User: What is the target? Here are the starting sequences.

Target: MTLTDYEAISNLPVGSKVIDNDGDTGEKLANGEWYVPGFGSKQDAYFFTLPVEVETLGEVGPSFRTADMPDIHTLRDLEALPDGTLIVGLDPQETIRFKQDGNWIDPKKPVGTTWGLNTYVLARRYGVQVVLQPV

Binder: SDDDDDKKKVKFFVKLIKSSKYSEQGKINLLTLIASIIKRARKRGSKKLLQFILEALEKLLASKKVKSSIIKKFIIKLIKTVKRILSQ

Predicted starting complex, target first:
Amino acid sequence: MTLTDYEAISNLPVGSKVIDNDGDTGEKLANGEWYVPGFGSKQDAYFFTLPVEVETLGEVGPSFRTADMPDIHTLRDLEALPDGTLIVGLDPQETIRFKQDGNWIDPKKPVGTTWGLNTYVLARRYGVQVVLQPV
Amino acid sequence: SDDDDDKKKVKFFVKLIKSSKYSEQGKINLLTLIASIIKRARKRGSKKLLQFILEALEKLLASKKVKSSIIKKFIIKLIKTVKRILSQ
């Protein structure tokens, strides 16, 4: 089945597998996002280059994916992350925090503003994911 | 504004992508967040932000600070996506 309309791609059932005109594959996740190998999760249909070929309709059970960005839900785990770590909230605005000199800061704001309470509230209320850490 | 916030995120993510401190997977994760920003900018109709992101990605690719073929492919795909959105 060949799709040339982004709305049609977006409306594919969960577990559907597609390949786009560049040869990039995708799997529709339960949260309505697309997982694209090599490009991670959080993609929408506009990521794909038209036309899109539907390889599998979502009647097949969802495949498991290793988490690319581990979830953090506890204060202890948050405090244990090293300096240079970036986290992202699961809030709609995808709030970011960066660990610098032992503190979680908003890297979009001037130096010297931050304290951990907002980061801990973010983690407790929405959850956070680790985007990256220094090697 | 949301657009100003997202612009600052893109600047920060590009800075980290250029850094040798971070792994290939970490940089893939940053590009995934840039893709999320592109999605939000599209939904808001924020053409100026989309143009900023396009220029930032093109500049990143031209800088030669990205060695990974996987990272380059991702950047090229995002450039393509933004150009497609802007042509609508």

Reply: It is the head-to-tail stopper from Likavirus, or possibly one domain of it, paired with an 88-residue minibinder. Every structure and binding outcome here is computed by a predictive model, not measured.

User: Where is the site?

Reply: The binder's helices 1 and 2 cover hydrophobic target strand residues, including L86, I96, F98 and V131. Helix 2 also follows the target's loop from G38 to D44, while helix 4 meets the target's F39, F47 and acidic D20, D22 and D24.

User: Would changing the binder's L16->S leave binding unaffected?

Reply: Yes, predicted binding is essentially unaffected. L16, in helix 1, rests against target F98, whereas serine only grazes target L132. That hydrophobic contact seems dispensable, and the starting design stays.

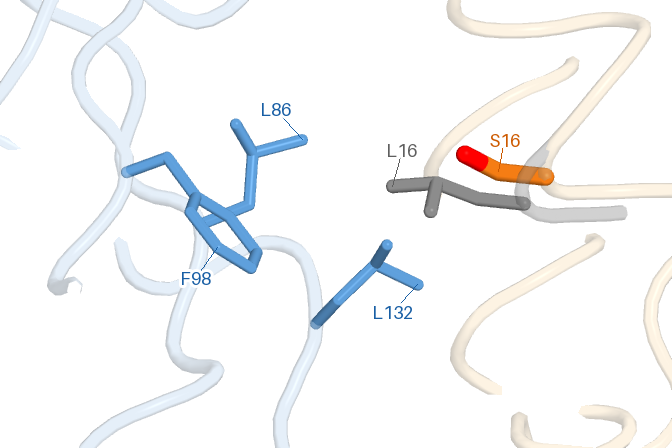
L16->S near target L86, F98 and L132, with the old side chain gray, the new one orange and target residues blue. The close-ups each come from a single predicted structure, whose polar contacts are dashed; some don't hold up in repeat predictions, and the text doesn't count them.

User: How do K39->F and R40->F alter recognition of the target?

Reply: Predicted recognition worsens sharply. These helix 2 residues form salt bridges, K39 with target E33 and R40 with target E94, and neither phenylalanine finds a lasting partner. Oily rings probably suit this acidic surface poorly, though the two effects cannot be separated.

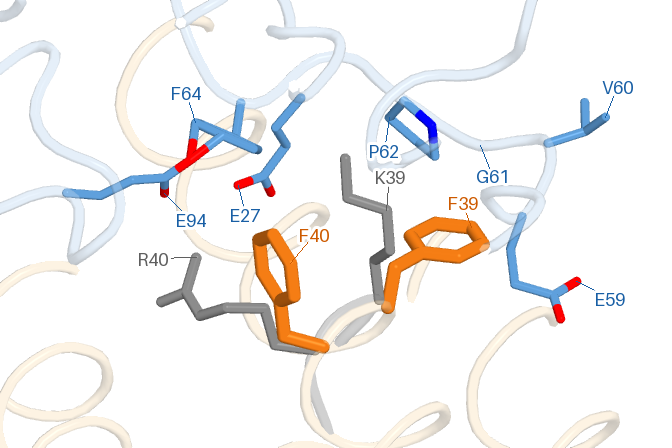
K39->F and R40->F, with the earlier binder overlaid on the variant's pose and target residues including E27, E59 and E94.

User: How does L30->W with K80->H compare with the best design so far?

Reply: It probably underperforms by a wide margin, and the model cannot place it reliably. L30 in helix 2 nestles against target V131 and L132, and K80 in helix 4 pairs with target D22. Tryptophan may be too bulky and histidine too weakly charged, but both explanations are guesses.

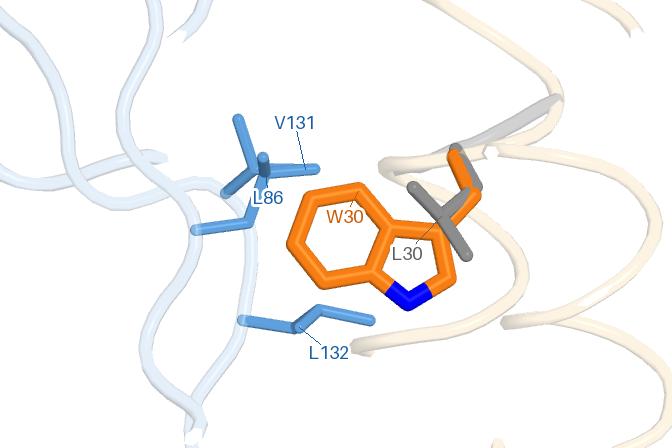
L30->W overlaid on the earlier design's pose, beside target L86, V131 and L132.

User: Would F12->N and S23->I leave binding unaffected?

Reply: No, predicted binding drops steeply, with no dependable binding geometry. F12 in helix 1 lies against target F98 and P107, while the loop residue S23 only brushes target V135. Losing the ring's hydrophobic contact is a plausible cause, but isoleucine may contribute.

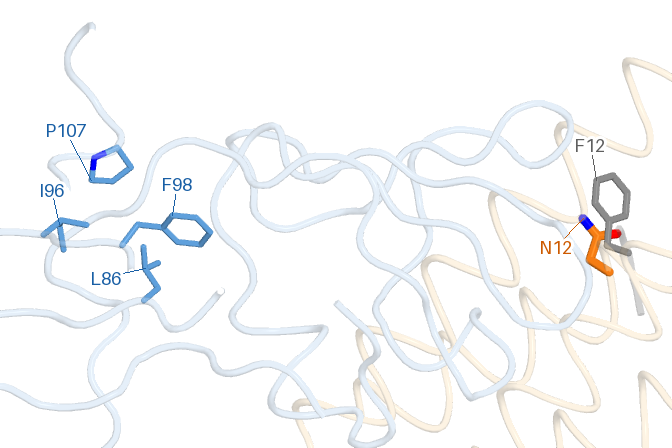
F12->N with target L86, I96, F98 and P107.

User: What do K9->N and L78->F do to recognition?

Reply: Predicted recognition is about the same, so neither is kept. K9 in helix 1 hydrogen-bonds to the backbone of target Q93 and E94 and lies along I96 and K108. The shorter asparagine reaches only K108. In helix 4, phenylalanine preserves leucine's contact with target F47.

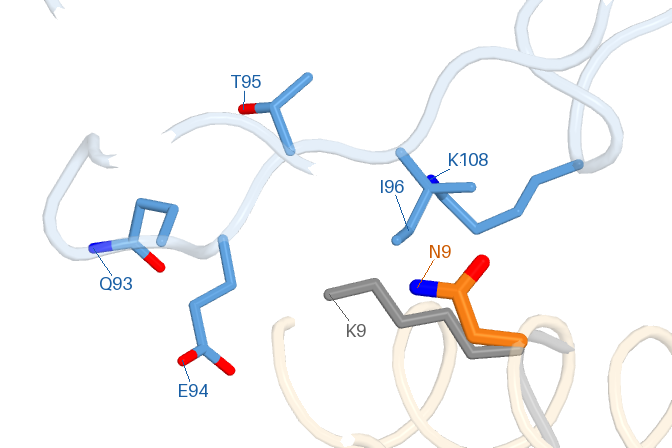
K9->N with target Q93, E94, I96 and K108.

User: How does F12->M with L33->I measure up?

Reply: It probably matches the best design so far, which stays. Methionine gives up target F98 but meets I96, P107 and K108. In helix 2, isoleucine retains leucine's contacts with target V88 and V131 while losing K42. Both remain hydrophobic, which may explain the tolerance.

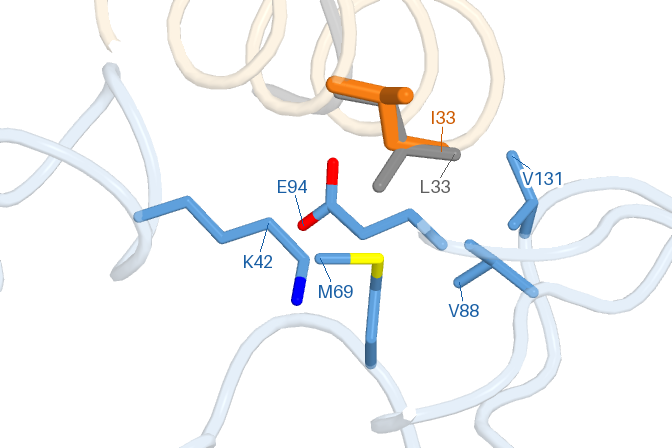
L33->I with target K42, V88 and V131.

User: Is binding indifferent to F12->K?

Reply: No, it is predicted to drop. Lysine loses target F98 and only skims P107. Together with the asparagine and methionine variants, this suggests that position 12 needs a hydrophobic side chain, though not necessarily a ring.

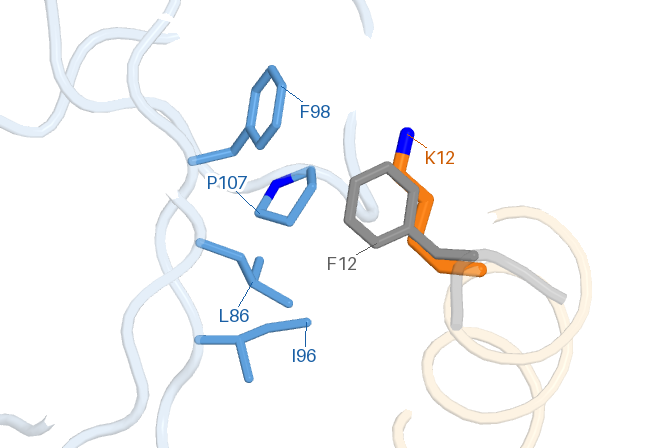
F12->K with target L86, I96, F98 and P107.

User: How do S20->G and R40->G affect recognition?

Reply: It worsens in the prediction. The loop residue S20 has only a glancing contact with target V135, but R40 forms a salt bridge with target E94. Neither glycine holds a contact. The missing bridge may matter, as may the added backbone flexibility.

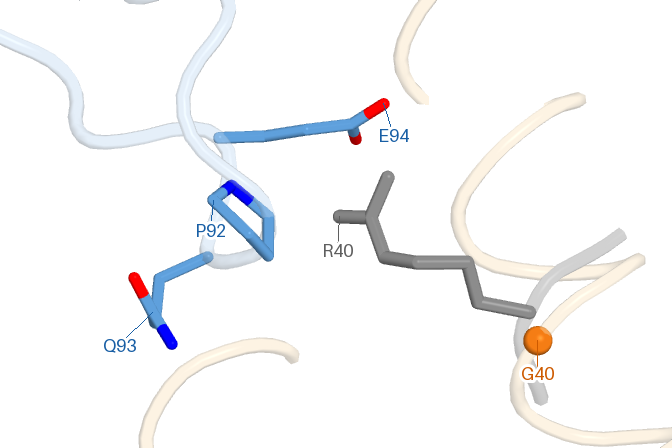
R40->G with target P92, Q93 and E94.

User: How does T81->V compare with the best design so far?

Reply: It probably outperforms it, and is carried forward. T81 in helix 4 hardly reaches target Y46 and F47. Valine replaces its hydroxyl with a methyl and settles against F47. A nonpolar group suits an aromatic neighbour, although that contact need not be the cause of the gain.

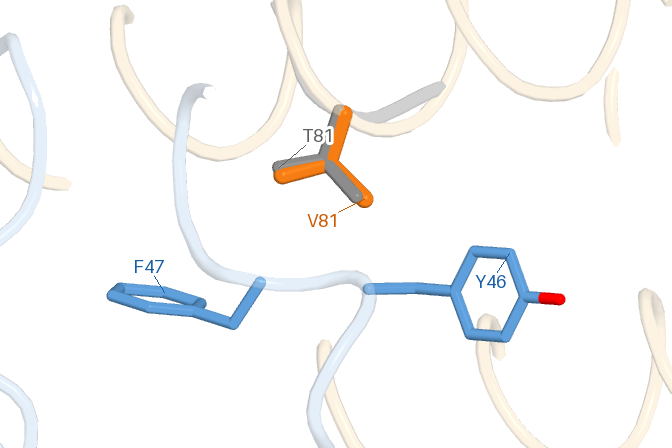
T81->V with target Y46 and F47.

User: Would F13->W and K39->D leave binding as it is?

Reply: No, predicted binding falls heavily. F13 in helix 1 spans target L86 and I96, but tryptophan retains only L86. Aspartate loses lysine's salt bridge to target E33 and puts a negative charge beside target D44. Repulsion and a poorly fitting ring could both contribute.

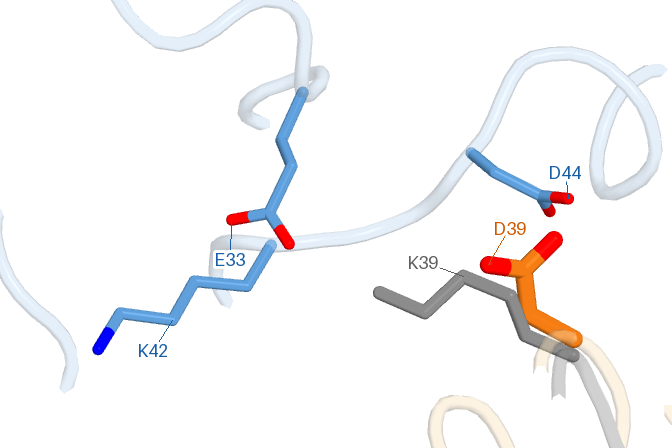
K39->D with target E33, K42 and D44.

User: How do F13->Y and A35->S alter recognition?

Reply: Predicted recognition improves, and both changes are kept. Tyrosine preserves the contacts with target L86 and I96. In helix 2, A35 just brushes target Q43, whereas serine's hydroxyl hydrogen-bonds to it. The new bond may help, but neither change is tested alone.

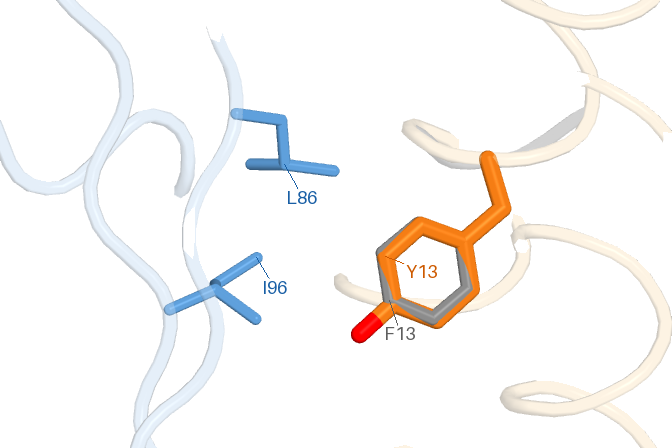
F13->Y with target L86 and I96.

User: How does L16->Q fare against that design?

Reply: It probably underperforms. Here L16 lightly touches target L86, F98 and L132. Glutamine leans on L132, while the binder's Y13 loses target L86. Since serine is tolerated in the starting design, polarity alone is an unlikely explanation. The longer side chain may disturb its neighbours.

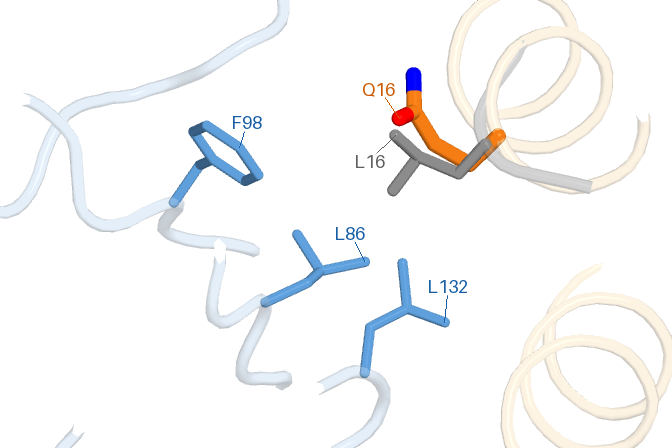
L16->Q with target L86, F98 and L132.

User: Would K9->H and K39->R leave binding unaffected?

Reply: No, binding is expected to drop. Histidine stays against target I96 and K108 but loses the backbone bonds to Q93 and E94. Arginine keeps target D44 and adds a bond to the backbone of target K42. The asparagine variant loses the same bonds at position 9 without a net penalty, so the contacts leave this result unexplained.

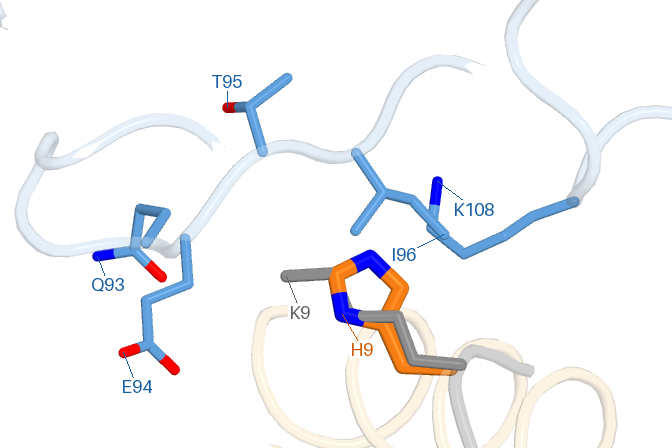
K9->H with target Q93, E94, I96 and K108.

User: What happens to recognition with K8->N and F74->L?

Reply: It is essentially unchanged in the model, and neither is kept. Asparagine in helix 1 touches target K108, as lysine does. In helix 4, leucine keeps target F39 but loses F47. The binder's I28, L31 and S35 gain contact with target F39, perhaps compensating.

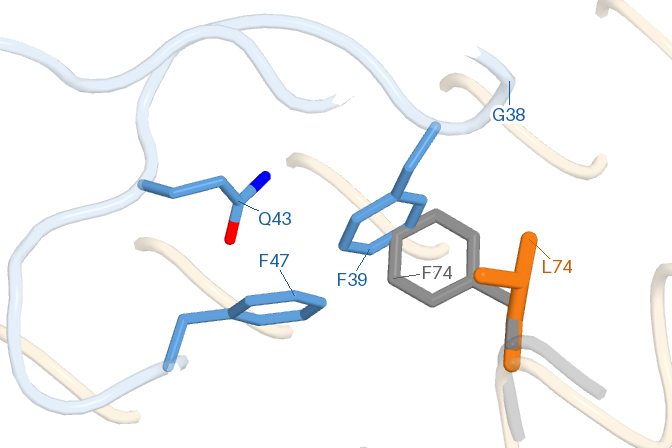
F74->L with target G38, F39, Q43 and F47.

User: How does L30->A with L33->M compare?

Reply: It probably matches the best design so far, which stays. Alanine retains target L132 but loses V131. Methionine keeps target K42, V88 and V131 and extends to M69 and E94. Its longer reach may offset the smaller neighbour.

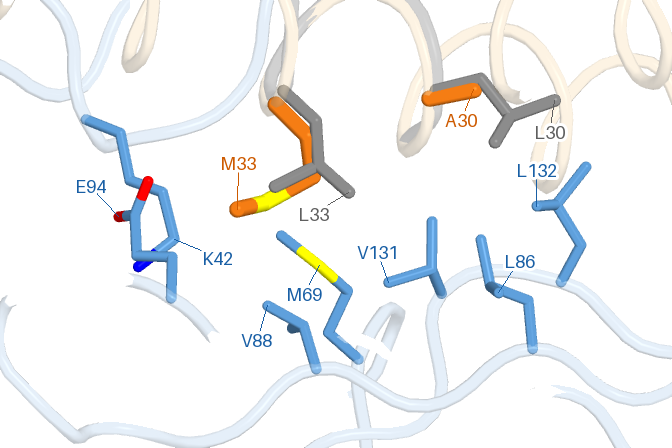
L33->M and L30->A with target M69, V88, E94, V131 and L132.

User: Would K73->I leave binding unaffected?

Reply: Yes, predicted binding hardly moves, and lysine stays. Isoleucine preserves this helix 4 position's contact with target F39 but cannot form the salt bridge to target D24. That bridge appears optional.

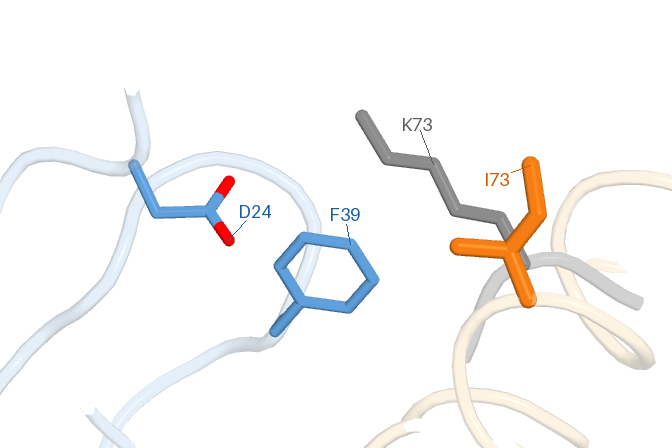
K73->I with target D24 and F39.

User: How do N29->M and R42->E alter recognition?

Reply: Predicted recognition worsens greatly. Both sit in helix 2. N29 hydrogen-bonds to the backbone of target D68 and V131, whereas methionine merely rests on V131. Glutamate bonds to target Y46 but loses arginine's salt bridge with target D44. Either loss could be responsible.

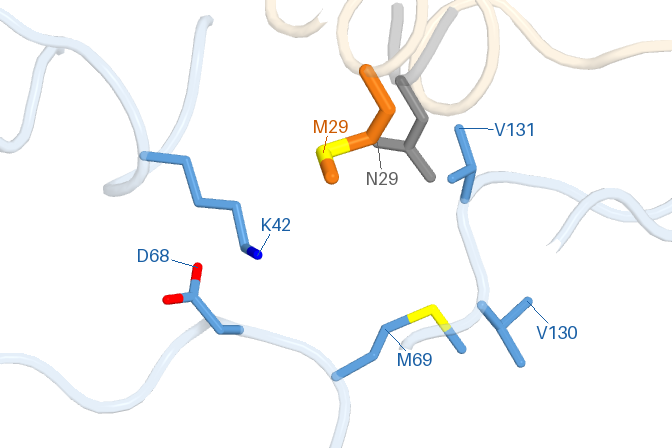
N29->M with target D68, M69 and V131.

User: How does T32->N with K39->S compare with the best design so far?

Reply: It probably outperforms it, and both changes are kept. T32 in helix 2 hydrogen-bonds to the backbone of target F39. Asparagine gives up contact with target M69 but extends the bonding to the backbone of target S41 and K42, and to Q43. Serine adds a hydrogen bond to target D44. An amide both donates and accepts bonds, which suits an exposed loop, though the credit belongs to the pair.

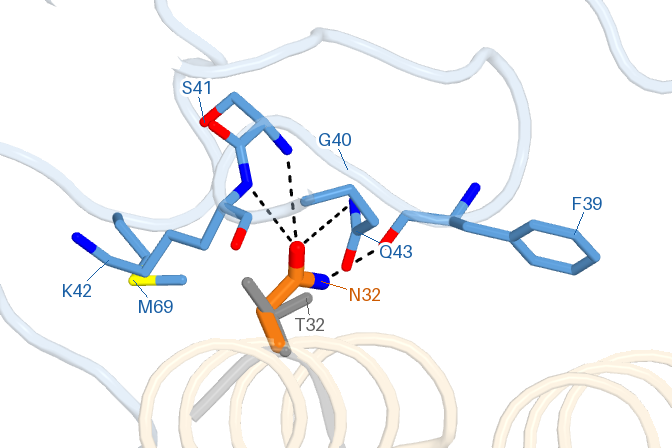
T32->N with target F39, G40, S41, K42 and Q43.

User: Would V81->G leave binding unaffected?

Reply: Yes, predicted binding is about the same, and valine stays. Glycine loses target F47 and only grazes Y46, while the binder's I70 gains contact with target F39, and F74 with target Q43. Valine's contact is therefore apparently not essential, and may not explain its advantage over threonine.

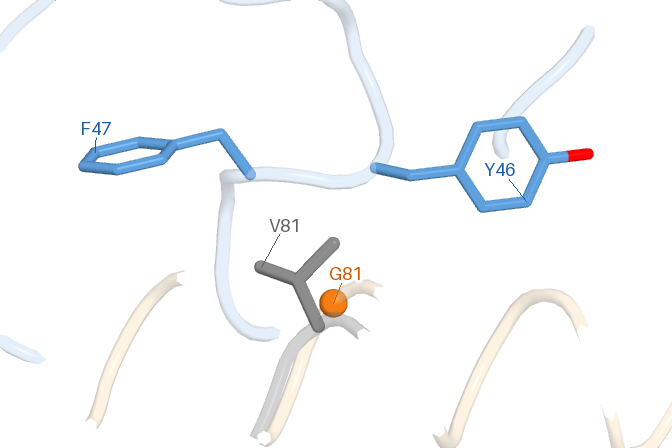
V81->G with target Y46 and F47.

User: Which design is best overall?

Reply: The one from round 18, carrying F13->Y, T32->N, A35->S, K39->S and T81->V. It is predicted to bind far better than the start, with a confidently modelled interface.

Final design: SDDDDDKKKVKFYVKLIKSSKYSEQGKINLLNLISSIISRARKRGSKKLLQFILEALEKLLASKKVKSSIIKKFIIKLIKVVKRILSQ

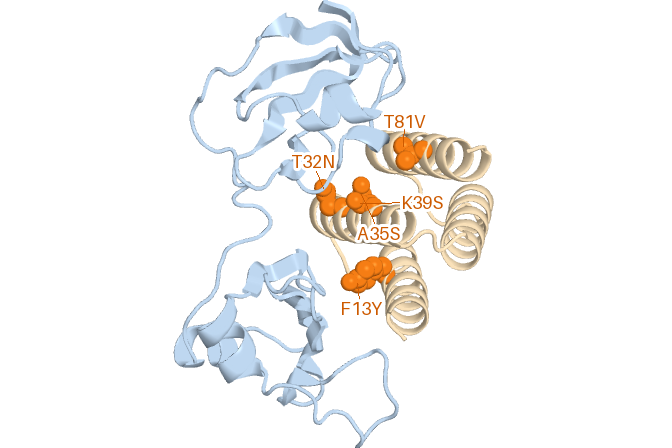
The final complex, with the target pale blue, the binder pale orange and side chains that differ from the start as orange spheres.

User: What does this target want from a binder?

Reply: The predictions favor hydrophobic cover for the target's strands: phenylalanine or methionine at binder position 12, tyrosine or phenylalanine at 13, and aliphatic side chains at 30 and 33. On helix 4, they favor nonpolar residues at 74 and 78 against the target's F39 and F47, and valine over threonine at 81.

Along helix 2, they favor compact hydrogen-bonding residues: the binder's N29 for the backbone of target D68 and V131, and its N32, S35 and S39 for the loop from target F39 to D44. The binder's R40 and R42 seem worth keeping for target E94 and D44. Its K77 also pairs with the target's acidic cluster, but is untested.

The predictions disfavor lysine at binder position 12 and glutamine at 16. Other warnings are less certain because they come from paired changes: tryptophan at 13 or 30, acidic residues at 39 or 42, phenylalanine at 39 and 40, and removing the backbone bonds made by N29.